Client: The target is a DUF2795 domain-containing protein from a Chloroflexota bacterium: MAEREDPAVRGGEKGGRASLHSPKVSAAQIQVYLKGMDYPSGKQGIISKAKENGAPDNVMAFLNRLPEREYRRPNEVEQEFGKMKSA

My starting nanobody is: QVQLVESGGGLAKPGGSLRLSCVATGTIFFIIYMGWYRQAPGKDRELVAEIADGGSTTYADSVKGRFTISRDDAKNAVYLQMSDLKSEDTAVYYCNIDLLVFDGDWLDEESYWGQGTRVTVSS

Predicted starting complex, target first:
């Protein structure tokens, strides 16, 4: 039996990712973590920039699921967000 | 809704081995990471090992070289191979997963815990 962790109640866990909680983000807020991105770019360039800008684990997980292709402008990342949301 | 099924705990002698298993079932889009935590009486729950989507692992210093975490994404399962067990490894071990979710137009994460499995290493 699994127990969902209540985001409003923090546990006393030490170490690891269970002591952390990613913020809820919109597609537009993902662009904050891509500030300074040089387009065009592949998926790895996007991931590297987001990591450099301190993106939380949920954003990094989303970016890791991007298709391997050339991204020519920032809105192409938002288009992939929409596809995953709808999938 | 997600269910975690833990197994593999029990009694071991010092120097012995146990293998913990945790299988997640239910509505699962994507598991960001999976991990094992443990809690001894009177202490906070603490990390033992965790493994990320890409395979990157983190271990508590006290278990490095003795415990190995692995995951099987086809089964939504995480395993902890425990070797060279010591009395200080006695604790309740909890499986933890973090899921990537969409909440309307928002990207979020949800964390789930198992009920725990007891590991006792006789001194």
């Amino acid at each position: 039996m699994a127990e969902r962790e209540d985001p409003a109640v923090r546990g006393g866990e030490k170490g690891g990712r269970a002591s952390l909680h990613s913020p809820k983000v919109s597609a537009a807020q993902i662009q904050v973590y891509l500030k300074g991105m040089d387009y065009p770019s592949g998926k790895q360039g996007i991931i590297s920039k987001a990591k450099e800008n301190g993106a939380p684990d949920n954003v990094m997980a989303f970016l890791n699921r991007l298709p391997e292709r050339e991204y020519r402008r920032p809105n192409e990342v938002e288009q992939e967000f929409g596809k995953m949301k709808s999938a | 809704q997600v269910q975690l099924v833990e197994s593999g705990g029990g009694l071991a002698k010092p120097g012995g081995s146990l293998r913990l298993s945790c299988v997640a079932t239910g509505t699962i889009f994507f598991i960001i990471y999976m991990g094992w935590y443990r809690q001894a009486p009177g202490k906070d729950r603490e990390l033992v090992a965790e493994i990320a989507d890409g395979g990157s692992t983190t271990y508590a210093d006290s278990v490095k070289g003795r415990f190995t975490i692995s995951r099987d994404d086809a089964k939504n399962a995480v395993y902890l191979q425990m070797s060279d067990l010591k009395s200080e490894d006695t604790a309740v071990y909890y499986c933890n997963i973090d899921l990537l979710v969409f909440d309307g137009d928002w990207l979020d994460e949800e964390s789930y815990w198992g009920q725990g499995t007891r590991v006792t290493v006789s001194s």

How does it sit?

Consultant: All structures and binding changes here are computed, with no measurement to confirm them. Numbering runs sequentially along each chain.

The binder's CDR3 sets Leu100, Phe102 and Leu107 against the target's helices, with Leu107 among target Val25, Asn58, Val59, Phe62 and Phe81. Binder Asp103 and Asp105 pair with target Lys24 and Lys85. CDR1 rests on target Ala61 and Arg65, while the target's N-terminal stretch follows the end of CDR3 and the framework.

Client: What does F102H do in CDR3?

Consultant: It ranks lower. Histidine keeps phenylalanine's contacts with target Phe81, Met84 and Lys85 and adds hydrogen bonds, but the pose shifts. This largely greasy patch may prefer a nonpolar ring.

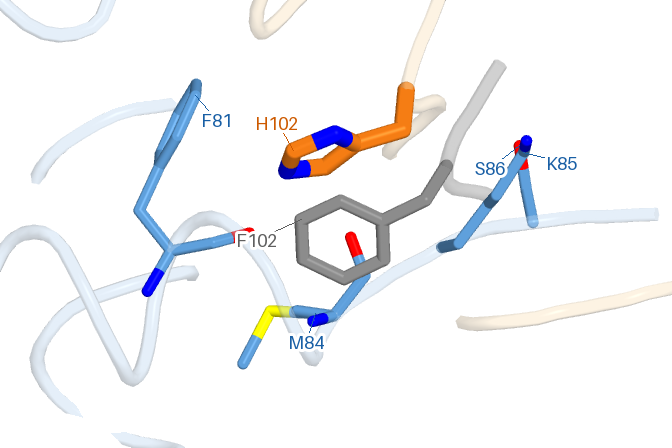
F102H beside target Phe81, Met84, Lys85 and Ser86, with the old side chain gray, the new orange and the target blue. These views use one predicted model apiece and draw its polar contacts as dashes; the discussion ignores those that don't recur across predictions.

Client: And N96Q with F102W?

Consultant: The pair is predicted to bind far worse, with no reliable pose. Tryptophan may crowd the patch around target Phe81, but the change at binder Asn96, which only grazes target Ala18, could also contribute.

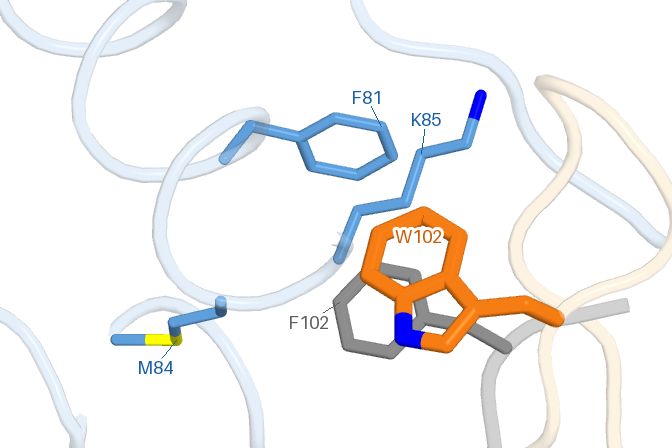
F102W with target Phe81, Met84 and Lys85.

Client: What about W106E and L107I?

Consultant: They are predicted to be harmless, without improving the template, our best design so far. Glutamate lies along target Lys24, Val25 and Ser26 as tryptophan does. Isoleucine loses target Phe62 but keeps the backbone hydrogen bond to Val25 and most of the packing, which apparently suffices.

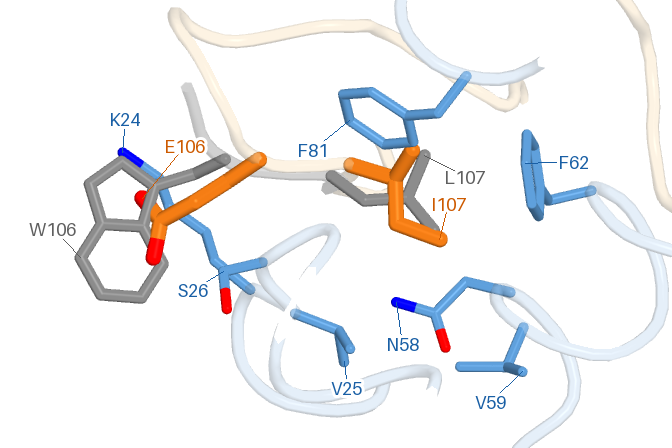
W106E and L107I near target Lys24, Val25 and Phe81, with the old binder laid onto the new pose.

Client: How does F30W fare in CDR1?

Consultant: It ranks about the same and is not kept. The larger ring stays on target Arg65 but leaves Ala61, so extra bulk seems to buy nothing.

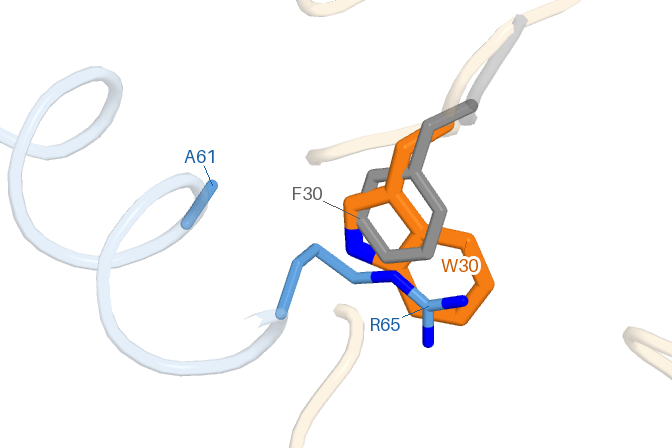
F30W with target Ala61 and Arg65.

Client: Suppose Y33P is combined with L107Y?

Consultant: That is predicted to be very harmful, and no dependable pose emerges. Proline removes the ring lying against target Arg17 and may distort CDR1, while tyrosine may overfill leucine's pocket. This step cannot separate the two.

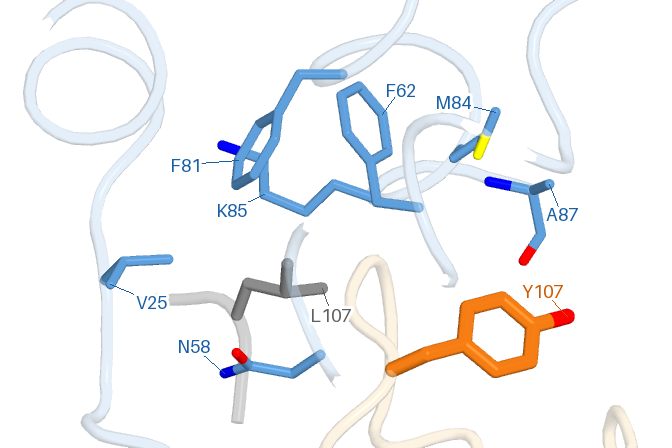
L107Y laid onto the earlier pose, near target Val25, Phe62 and Phe81.

Client: What about N96D, at the base of CDR3?

Consultant: It is predicted to bind more weakly. Asparagine only brushes target Ala18, and aspartate only brushes Gly16 and Arg17. The cost may be indirect, since the pose shifts and binder Tyr37 loses its hydrogen bond to the backbone of target Arg17.

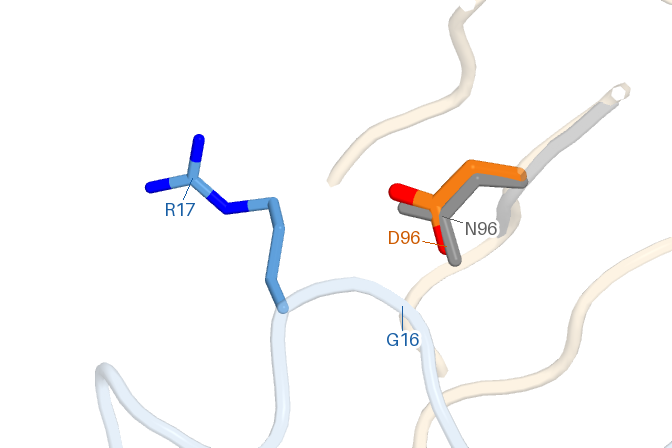
N96D near target Gly16 and Arg17, with the old binder laid onto the new pose.

Client: And F30L with S111R?

Consultant: This pair ranks higher and becomes the template. Leucine preserves the packing on target Ala61 and Arg65. Arginine keeps serine's backbone bond to target Glu5 and reaches the backbones of Arg17, Ala18 and Leu20 with new hydrogen bonds. These plausibly outweigh the like charge of nearby target Arg10, though neither mutation is tested alone.

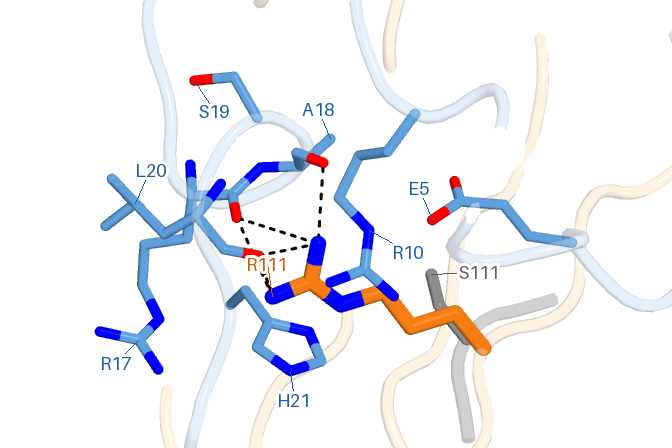
S111R with target Glu5, Arg10, Arg17, Ala18 and Leu20.

Client: On that template, what do E109T and E110Y do?

Consultant: They are predicted to bind worse. The binder's glutamates form salt bridges with target Arg10 and Arg4, respectively. Their neutral replacements settle around target Gly12 and Lys14 to Gly16 in a shifted pose, which probably fails to repay the lost charge pairing.

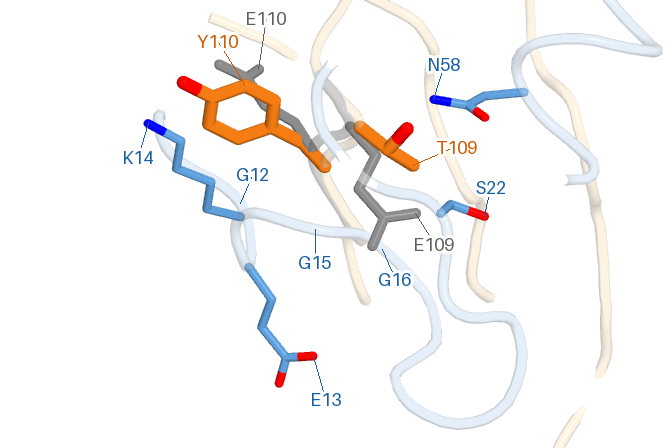
E109T and E110Y near target Gly12 through Gly16, with the old binder laid onto the new pose.

Client: How about Y112N?

Consultant: It ranks far lower. Tyrosine lies against target Ala2 and Arg4, whereas asparagine finds no lasting contact. A broad ring may help hold the target's N-terminal stretch in place.

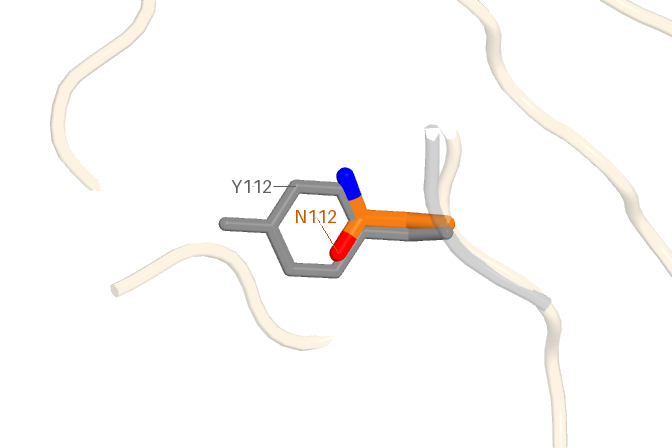
Y112N, with the old binder laid onto the new pose and no target residue close enough to draw.

Client: And D103F?

Consultant: The mutation is predicted to be harmful. Aspartate forms a salt bridge with target Lys24, which phenylalanine hardly reaches. Charge seems more useful here than hydrophobic surface.

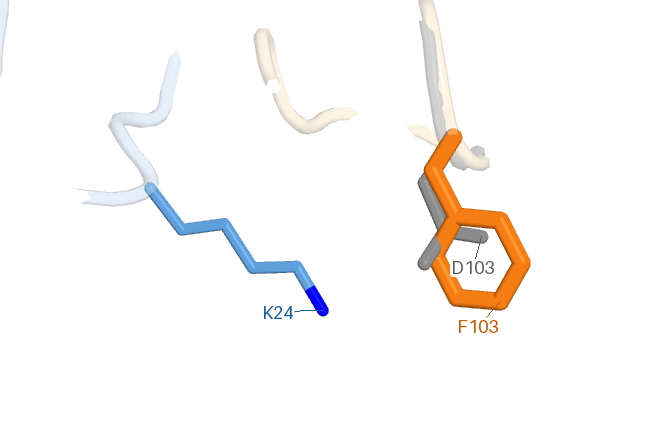
D103F with target Lys24.

Client: What happens with W106I and L107M?

Consultant: The ranking is essentially unchanged, so the template stays. Flexible, nonpolar methionine keeps all of leucine's partners, including target Phe62 and Phe81. Isoleucine retains target Lys24 and Ser26 but gives up Val25, again suggesting that binder position 106 can do without tryptophan.

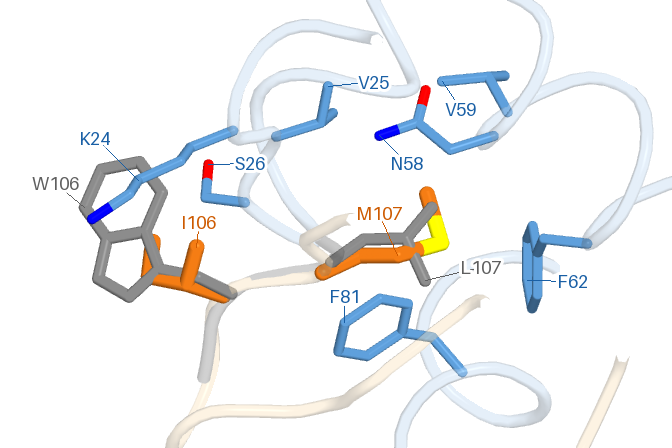
W106I and L107M with target Lys24, Val25, Ser26, Phe62 and Phe81.

Client: And D105Y with L107F?

Consultant: Together they rank lower. Tyrosine forfeits the salt bridge to target Lys85. Phenylalanine keeps the backbone bond to target Val25 but moves off Asn58 and Val59 toward Met84 and Lys85. Either the lost charge or a poorer fit could be responsible.

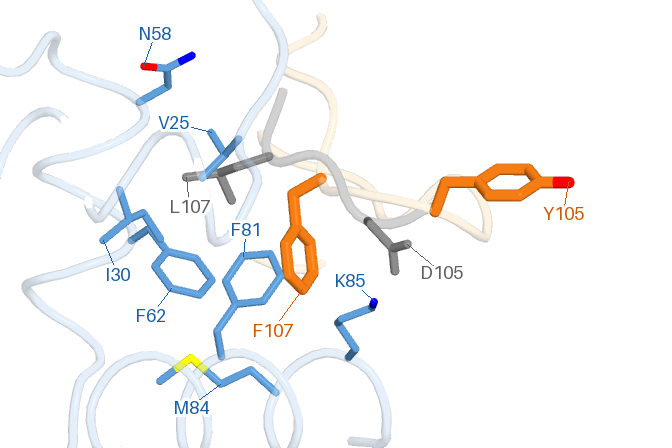
D105Y and L107F with target Val25, Phe62, Phe81, Met84 and Lys85.

Client: What if L100F and F102L swap those two side chains?

Consultant: The swap is predicted to bind far more weakly, with no trustworthy pose. In the template, binder Leu100 meets target Asn58, Ala61 and Phe62, while binder Phe102 covers target Phe81, Met84 and Lys85. Composition is unchanged, so the shape at each site probably matters.

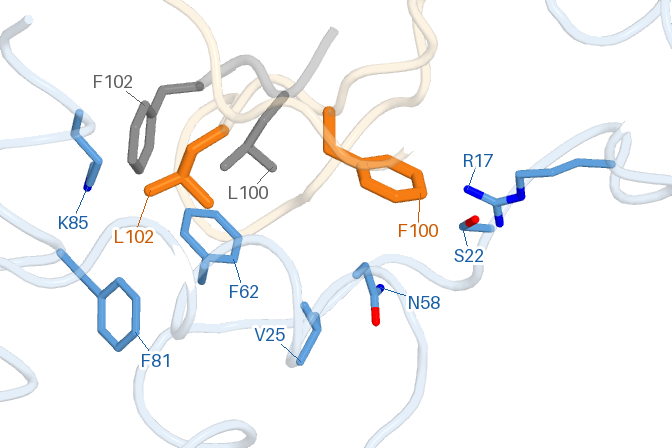
L100F and F102L with target Asn58, Phe62, Phe81 and Lys85.

Client: What does R111I do?

Consultant: It is predicted to be very harmful. Arginine's hydrogen bonds to target Glu5, Arg17, Ala18 and Leu20 disappear, and isoleucine merely skims His21. Serine and arginine both offer side-chain hydrogen bonds, so this site seems to favor polarity.

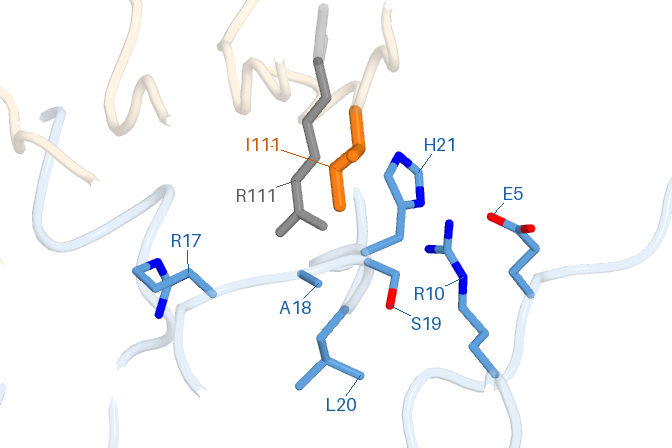
R111I with target Glu5, Arg10 and Arg17 through His21.

Client: And L107K?

Consultant: It ranks far lower, and the binder cannot be placed with confidence. Leucine sits among target Val25, Val59, Phe62 and Phe81, where burying lysine's charge is likely to be costly.

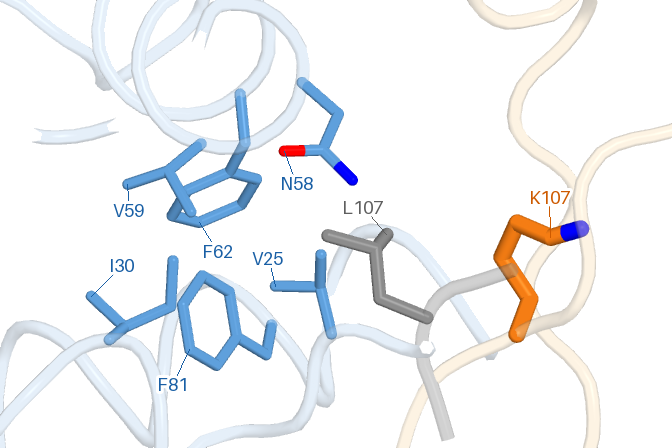
L107K with target Val25, Ile30, Val59, Phe62 and Phe81.

Client: How does I32L fare in CDR1?

Consultant: It is predicted to bind more tightly and joins the template. Leucine keeps target Asn58 and loses Ala61, which does not explain the gain. The pose also shifts, bringing binder Leu4 and Glu6 into backbone hydrogen bonds with target Gly11 and Val9. That strand pairing may contribute.

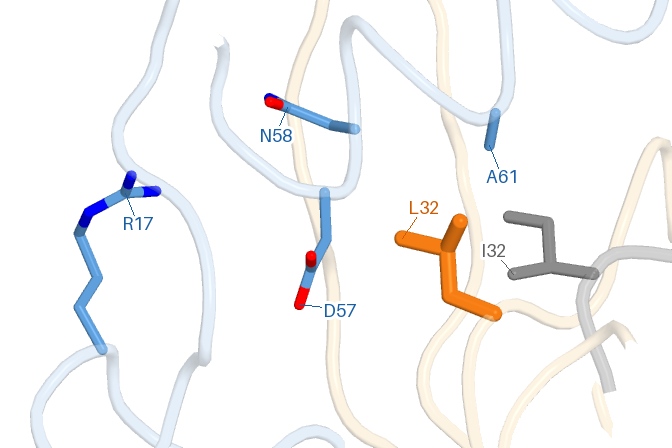
I32L with target Arg17, Asp57, Asn58 and Ala61.

Client: From there, what about G104D with L107K?

Consultant: The pair is predicted to bind far worse and adopts a different pose. Lysine holds none of leucine's pocket contacts, and binder position 104 trades glancing contact with target Phe81 and Lys85 for a light touch on Lys24. Given its earlier result alone, lysine could account for the loss.

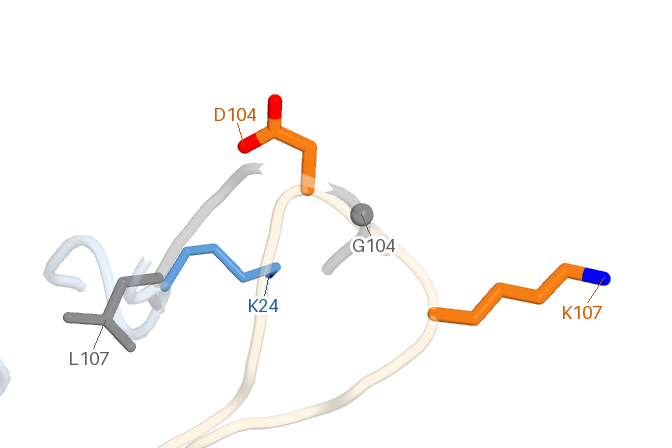
G104D and L107K with target Lys24, the old binder laid onto the new pose.

Client: And L107Y by itself?

Consultant: It ranks far below the template, with no convincing pose. The pocket where leucine meets target Val59, Phe62 and Phe81 probably cannot comfortably take a rigid ring bearing a polar hydroxyl.

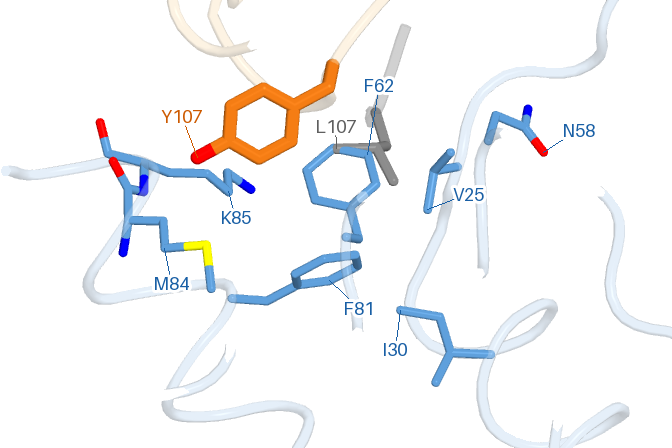
L107Y with target Val25, Ile30, Phe62 and Phe81.

Client: What do F29P and Y33R do in CDR1?

Consultant: They are predicted to be harmful. Arginine keeps tyrosine's partners, target His21 and Asp57, and gains a salt bridge to the latter. However, proline loses phenylalanine's contact with target Met84, and binder Leu11 and Lys13 lose packing on target Glu3. The new charge pair apparently does not compensate, though neither mutation can be blamed alone.

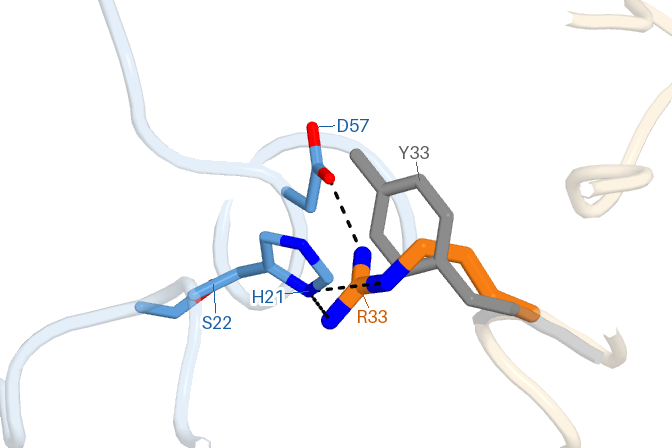
Y33R with target His21, Ser22 and Asp57.

Client: Which design is best overall?

Consultant: The one carrying F30L, I32L and S111R: QVQLVESGGGLAKPGGSLRLSCVATGTIFLILYMGWYRQAPGKDRELVAEIADGGSTTYADSVKGRFTISRDDAKNAVYLQMSDLKSEDTAVYYCNIDLLVFDGDWLDEERYWGQGTRVTVSS

It ranks far higher than the start, and its predicted interface is moderately confident. In this pose, binder Arg111 bonds to target Gly15 and Ser19, and binder Glu110 pairs with target Lys14, so exact partners along the target's N-terminal stretch deserve caution.

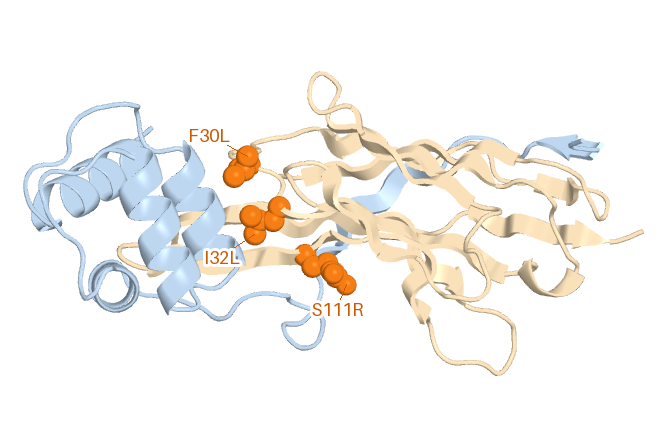
The final complex, with the target pale blue, the binder pale orange and the side chains changed by F30L, I32L and S111R as orange spheres.

Client: So what does this target want from a binder?

Consultant: The predictions favor a nonpolar, nonaromatic side chain at binder position 107, facing target Val59, Phe62 and Phe81. Leucine suits it, and isoleucine and methionine are tolerated alongside changes at the more permissive position 106. Around that anchor, they favor binder Leu100 and Phe102 on the helices, with Asp103 and Asp105 facing target Lys24 and Lys85.

Along the target's N-terminal stretch, they favor binder glutamates at 109 and 110, a hydrogen-bonding residue such as arginine at 111, and tyrosine at 112. In CDR1, leucine is preferred to isoleucine at 32, while 30 accepts several hydrophobic side chains.

They argue against lysine or an aromatic ring at 107, swapping 100 and 102, aspartate at 96, and removing those CDR3 charges. CDR1 prolines also look risky, although they appear only in paired mutations.